Side-chain changes in a minibinder against ribosomal protein uS17

The target was bacterial uS17, an RNA-binding protein of the small ribosomal subunit.

Target sequence: MTDRGIKKKLTGTVVSNRMDKTAVVMVERLTRHPLYGKYFRRHSRFFAHDPDNGCAIGDQVRIIESRPLSRLKRWRVLEIVKKAAQEVQ

The starting design was a helical minibinder of 89 residues: DEEEIARMSIEEVITALIEIGAEAFELLERGRKREAIRRVRRKLRSYMRAGLLSPKYFNRMVEAVRNGDFDAYQEAVEDSEMYLYALAQ

In silico complex, binder last:
């Protein structure tokens, strides 16, 4: 039985779309405190290729590993999972 | 400038630091190393003077640009984020 190549997929929130064809996606993790077992948040930020400039800040998106377009862009926007509310009031 | 930075949330600060790095590394890819270093130092200094970036992480970020090492830059940003949240507790 041979394994096929598996590219990692992550789900996160768009925190910036100022850069052309690039979304900055924050992936939140809950990490257990090593001493007392309490959870704390750790945030990693990824640069994902967004060729249509389709992502808006607050969108929840799925990104997938891709061939690096540059040293920064090693991810690509695969789909928008949930669009940001239009300024929920 | 420094006063506006002082009012930023931790999330806003960290997003700005990552975007400053991305701009600098795009200049590096175009062969404009001296300008990349000058810009990153100038922009990060504003955050340092506002008390939102320690000299330790400032120095690591600038050195990462000088070395063309974005992974080192991002690690310094993540460490700075952890430091800022620790101060907020």

The site spanned strands and loops of the target. The strands carried nonpolar V15, V24, M26 and F47 along with polar and basic residues, including R29, R42, H43, S44 and R45. The loops supplied M19 and the stretch from S70 to R74. The binder faced this surface with its second and fifth helices.

All structures and binding outcomes came from computational prediction rather than laboratory measurement. Each variant was made from the working design, the best one up to that point, and compared with it.

The first variant combined E29M, Q74F, E78Y and E81D, and its affinity was estimated to be far lower than that of the starting design. In the fifth helix, E78 and E81 had formed salt bridges with target R42 and R45, respectively. Removing one acid and shortening the other may have spoiled this pairing, but the variant could not be placed reliably, and no single change could be blamed.

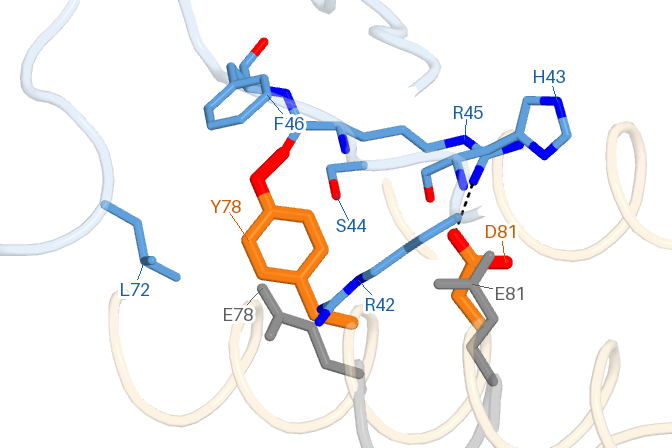
E78Y and E81D near target R42, H43 and R45, with old side chains gray, new ones orange and target residues blue. Here and below, any dashes link polar atoms that lie close in one sampled model; the description keeps to bonds found in a majority of the models.

Next, E26D and E78D were examined, and predicted binding was greatly diminished. Binder E26 had only grazed target M19, whereas E78 had paired with target R42. No dependable complex emerged. Aspartate keeps the charge of glutamate but is one carbon shorter, so reach may have mattered, as may its weaker tendency to form a helix.

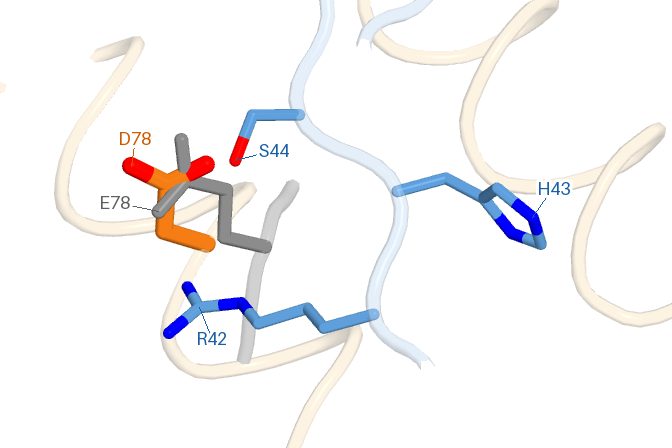
E78D beside target R42, H43 and S44.

The modeled complex suggested that E19I with A22Y tightened binding greatly. Binder E19 had made a hydrogen bond to target S16 and a salt bridge to R18; isoleucine instead lay against target M19 and V24. Tyrosine at binder position 22 kept alanine's contacts with target M19 and F47 and also reached L72. Fuller coverage of this nonpolar patch probably outweighed the lost polar contacts, which included a backbone hydrogen bond from binder G68 to target R71. Both changes entered the working design.

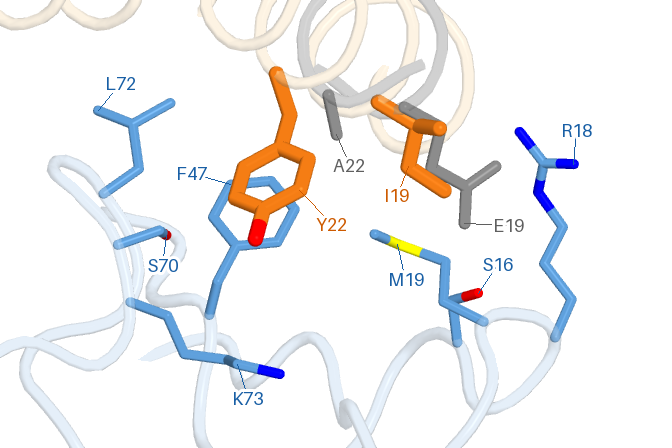
A22Y and E19I with target S16, R18, M19, F47 and L72.

Where E11D, I14F, T15K and F25P were made, computed affinity fell steeply. Binder E11 and T15 had rested against target V15, E11 and I14 had engaged target R45, and F25 had touched target L72. The new binding arrangement was uncertain. Proline may have distorted the second helix, and lysine may have been repelled by the basic surface, but these effects were not separated.

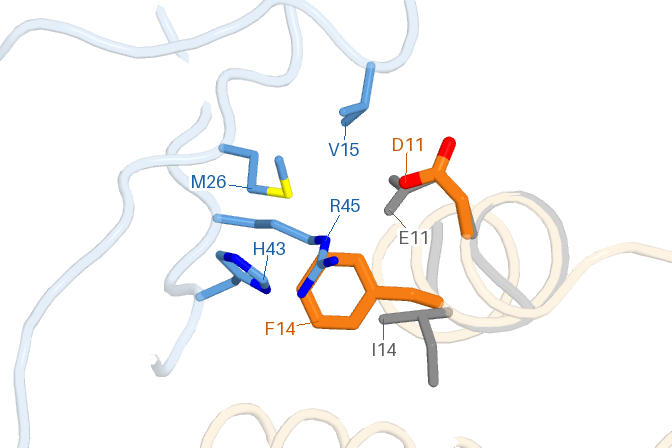
E11D and I14F laid onto the earlier design's pose, near target V15, M26 and R45.

The affinity of the variant carrying E11I, Y22V, G68E and F70M was estimated to be far below that of the working design. Binder Y22 and F70 had both met target F47 and L72, E11 had paired with target R45, and G68 had scarcely reached target R71. With no trustworthy structure for the variant, the loss of both aromatic rings from one patch was only a plausible explanation.

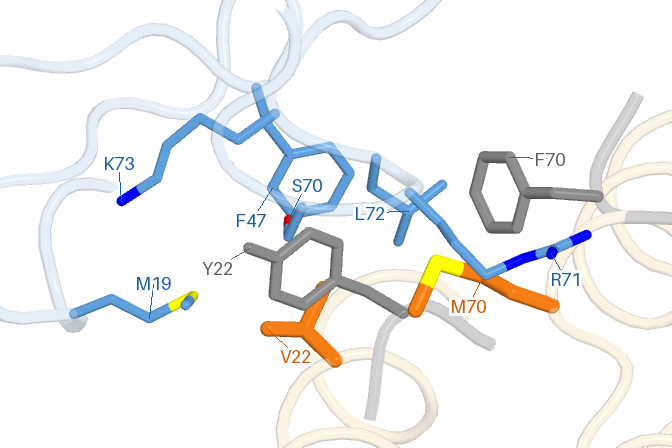
Y22V and F70M with target M19, F47 and L72.

When Y22W and Q74A were examined, predicted binding was diminished. Tryptophan retained the tyrosine's partners and added target K73. Alanine, however, gave up the contacts of Q74 with target S44 and R45, including a hydrogen bond to the R45 backbone, and binder E11 lost its salt bridge to the same arginine. Those losses may have exceeded any benefit of a larger ring.

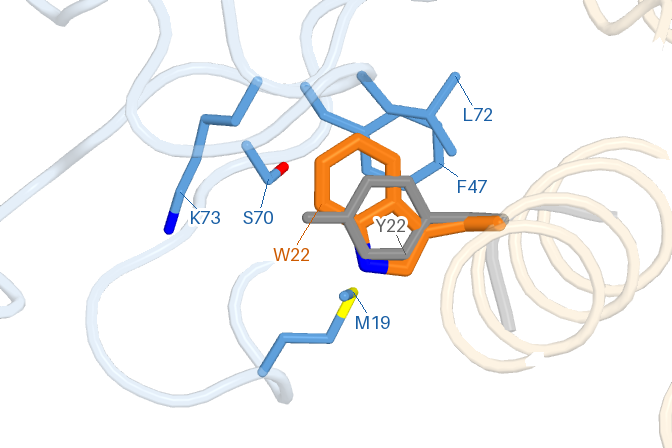
Y22W among target M19, F47, L72 and K73.

Modeling suggested that E11S with F70Y loosened binding greatly. Serine replaced the salt bridge to target R45 with hydrogen bonds and no longer touched V15. Tyrosine at binder position 70 kept target L72 but lost F47, perhaps because its hydroxyl suited that nonpolar environment poorly. Binder T15 gained a hydrogen bond to target R45 while Q74 lost its hold there. Either change could have been responsible.

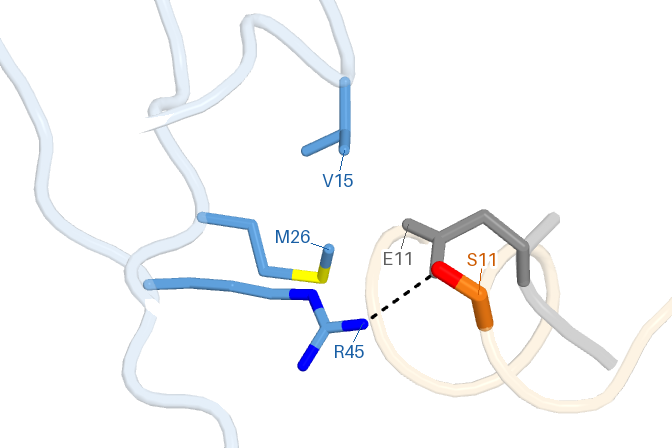
E11S near target V15, M26 and R45.

With E11V and E29L in place, expected affinity slipped. Valine still touched target V15 but could not pair with R45. Leucine lay against target R71 and L72 but lacked the glutamate's hydrogen bond to the R71 backbone. Binder Q74 also stopped resting against target R45. The added nonpolar contact apparently did not repay these losses.

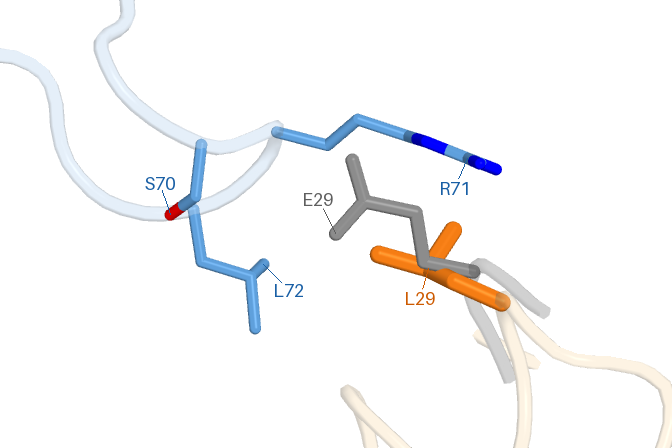
E29L beside target S70, R71 and L72.

The affinity of the I14A and Y22H variant was estimated to be higher than that of the working design. Histidine met target M19, F47 and L72, as tyrosine had, while alanine largely withdrew from target R45. Around that arginine, binder T15 gained a hydrogen bond, E11 lost its salt bridge and Q74 lost its packing. These contacts did not clearly explain the improvement. Both changes were carried forward.

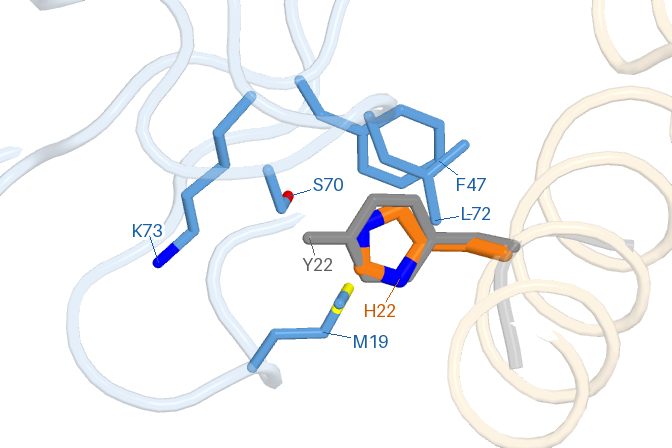
Y22H with target M19, F47 and L72.

H22I and M82Y were then examined, and modeled binding was sharply diminished. Isoleucine kept target F47 and L72 but lost M19, and tyrosine at binder position 82 kept target F40 but lost R42. Binder I19 also parted from target V24, and E78 from target R29. A branched side chain may have spanned the nonpolar patch less well than a flat ring, although M82Y could have contributed as much.

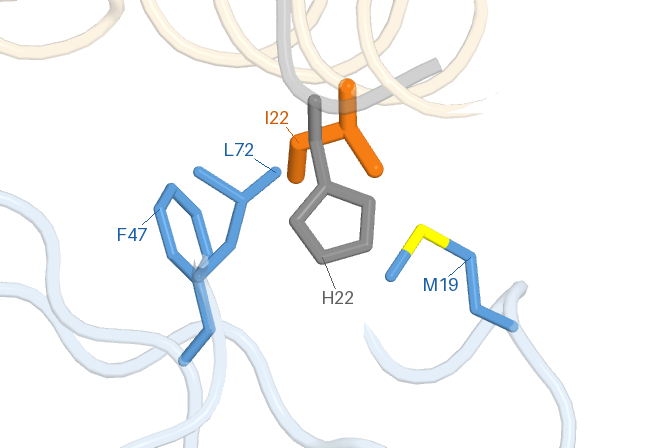
H22I with target M19, F47 and L72.

The modeled complex suggested that I18M, H22Y, E29Y and D79W together tightened binding. Methionine preserved the contacts with target R45 and F47, and the restored Y22 had the same partners as histidine. Binder Y29 exchanged a hydrogen bond to the target R71 backbone for contact with R71 and L72, while W79 gave up a salt bridge and only brushed target R42. Broader coverage of the target loop may have helped, but no change was tested alone. All four joined the working design.

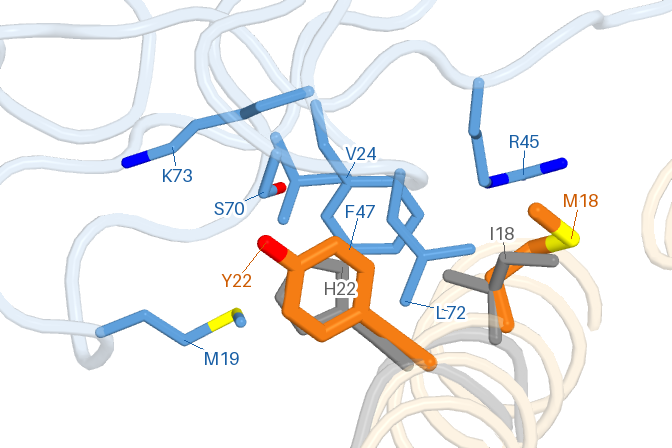
H22Y and I18M near target M19, R45, F47 and L72.

Where T15E and E78G were made, predicted affinity dropped sharply. Binder T15 had touched target V15 and hydrogen-bonded to R45. Binder E78 had bridged target R29 and R42, lain along R42, H43 and S44, and hydrogen-bonded to S44. Glycine could supply none of these side-chain interactions and tends to destabilize helices, a likely cause, although the variant gave no reliable complex to inspect.

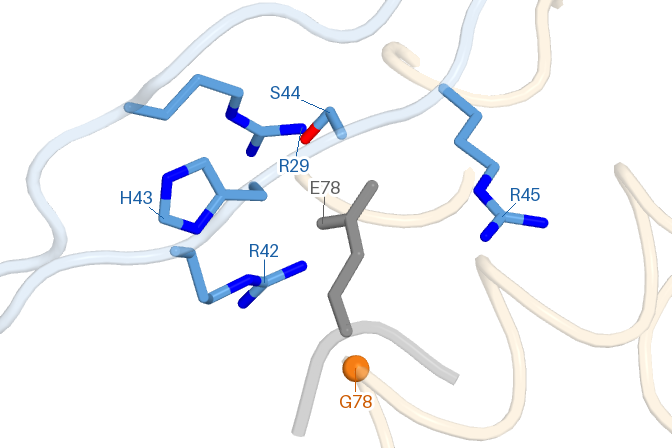
E78G beside target R29, R42 and S44.

The affinity of the M18S and Y29Q variant was estimated to be close to that of the working design. Serine retained only faint contact with target R45 and F47, and glutamine kept target L72 but lost R71. New contacts from binder I19 to target M19 and from binder E26 to target L72 may have compensated. Neither large side chain seemed essential, but the working design was left as it was.

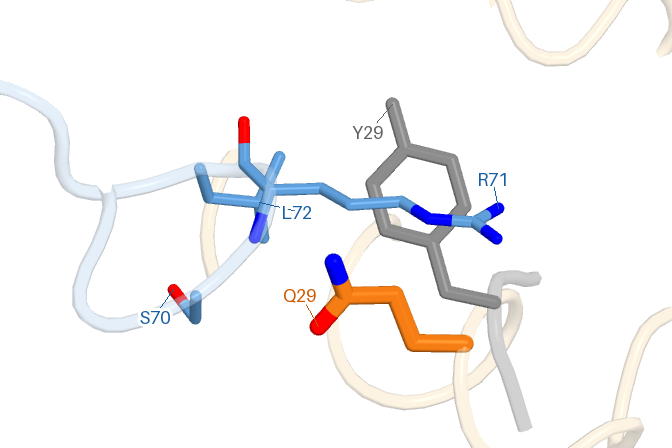
Y29Q beside target S70, R71 and L72.

When Q74Y and E78I were examined, computed binding was greatly diminished. The changes removed the amide that had bonded to the backbone of target R45 and the acid that had paired with target R29 and R42. The variant's position on the target remained unresolved, but bulky, uncharged groups were presumably poor substitutes in this polar region.

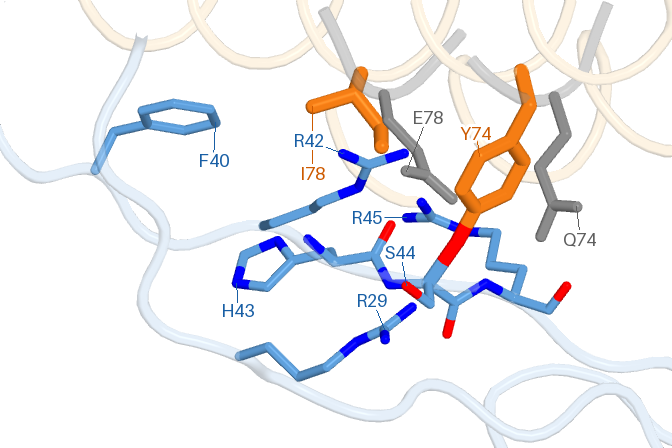
E78I and Q74Y with target R29, R42, S44 and R45.

Modeling suggested that Y22I with E78T loosened binding greatly. The ring covering target M19, F47 and L72 was removed along with the charge facing target R29 and R42, and no credible arrangement was found. Threonine is polar but short and neutral, so it probably could not stand in for glutamate. Isoleucine at binder position 22 had also appeared in an earlier steep decline.

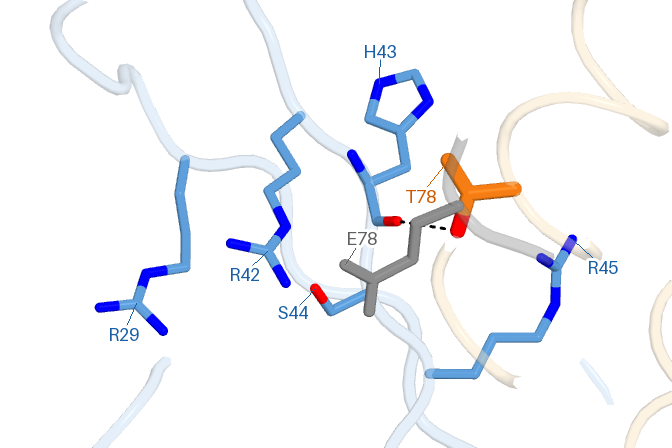
E78T beside target R29, R42 and S44.

Where E78A and E81Q were made, expected affinity fell steeply. Alanine kept only a contact with target R42. Glutamine preserved the interactions with target H43 but replaced the salt bridge to R45 with a hydrogen bond. Binder E75 gained a salt bridge to target R42, and E11 lost touch with target M26. The result suggested that neither neutral contacts nor a neighboring acid could replace the original charges.

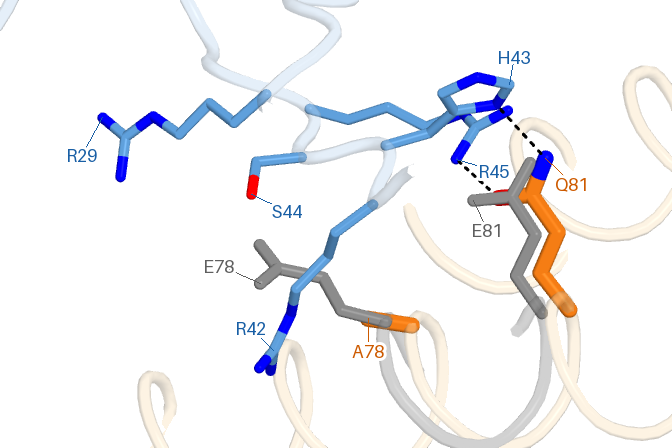
E78A and E81Q with target R29, R42, H43 and R45.

The best design overall was the one formed by adding I18M, H22Y, E29Y and D79W to the earlier retained changes. It differed from the start by I14A, I18M, E19I, A22Y, E29Y and D79W, and it was predicted to bind far better, with a confidently modeled interface.

Its sequence: DEEEIARMSIEEVATALMIIGYEAFELLYRGRKREAIRRVRRKLRSYMRAGLLSPKYFNRMVEAVRNGDFDAYQEAVEWSEMYLYALAQ

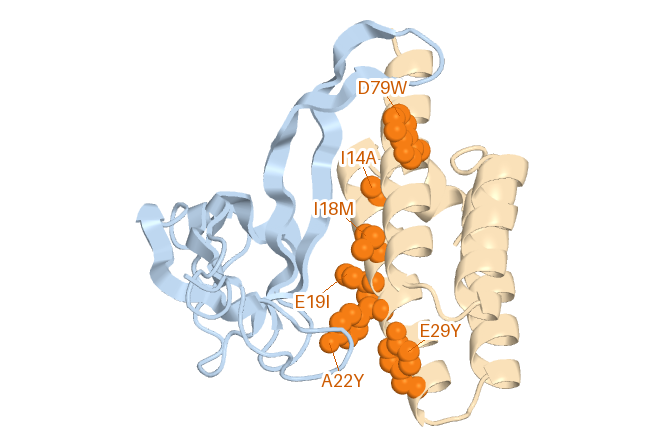
The whole final complex, with the target pale blue, the binder pale orange and side chains that differ from the start as orange spheres.

Taken together, the predictions favored a binder that matched two kinds of target surface. Over the nonpolar patch of target M19, V24, F47 and L72, they favored isoleucine at binder position 19 together with tyrosine or histidine at 22, supported by F25 and F70. Along the basic strands, they favored binder E78 reaching target R29 and R42, E81 engaging target H43 and R45, M82 against target R42, and hydrogen bonds from T15 and Q74 to target R45. Binder positions 14, 18 and 29 appeared more tolerant of different side-chain sizes.

The predictions argued most consistently against replacing binder E78: every variant that did so fared far worse, even with aspartate, although each also carried other changes. With the same caution, they disfavored valine or isoleucine at binder position 22, replacement of E11 or F70, and proline within the second helix.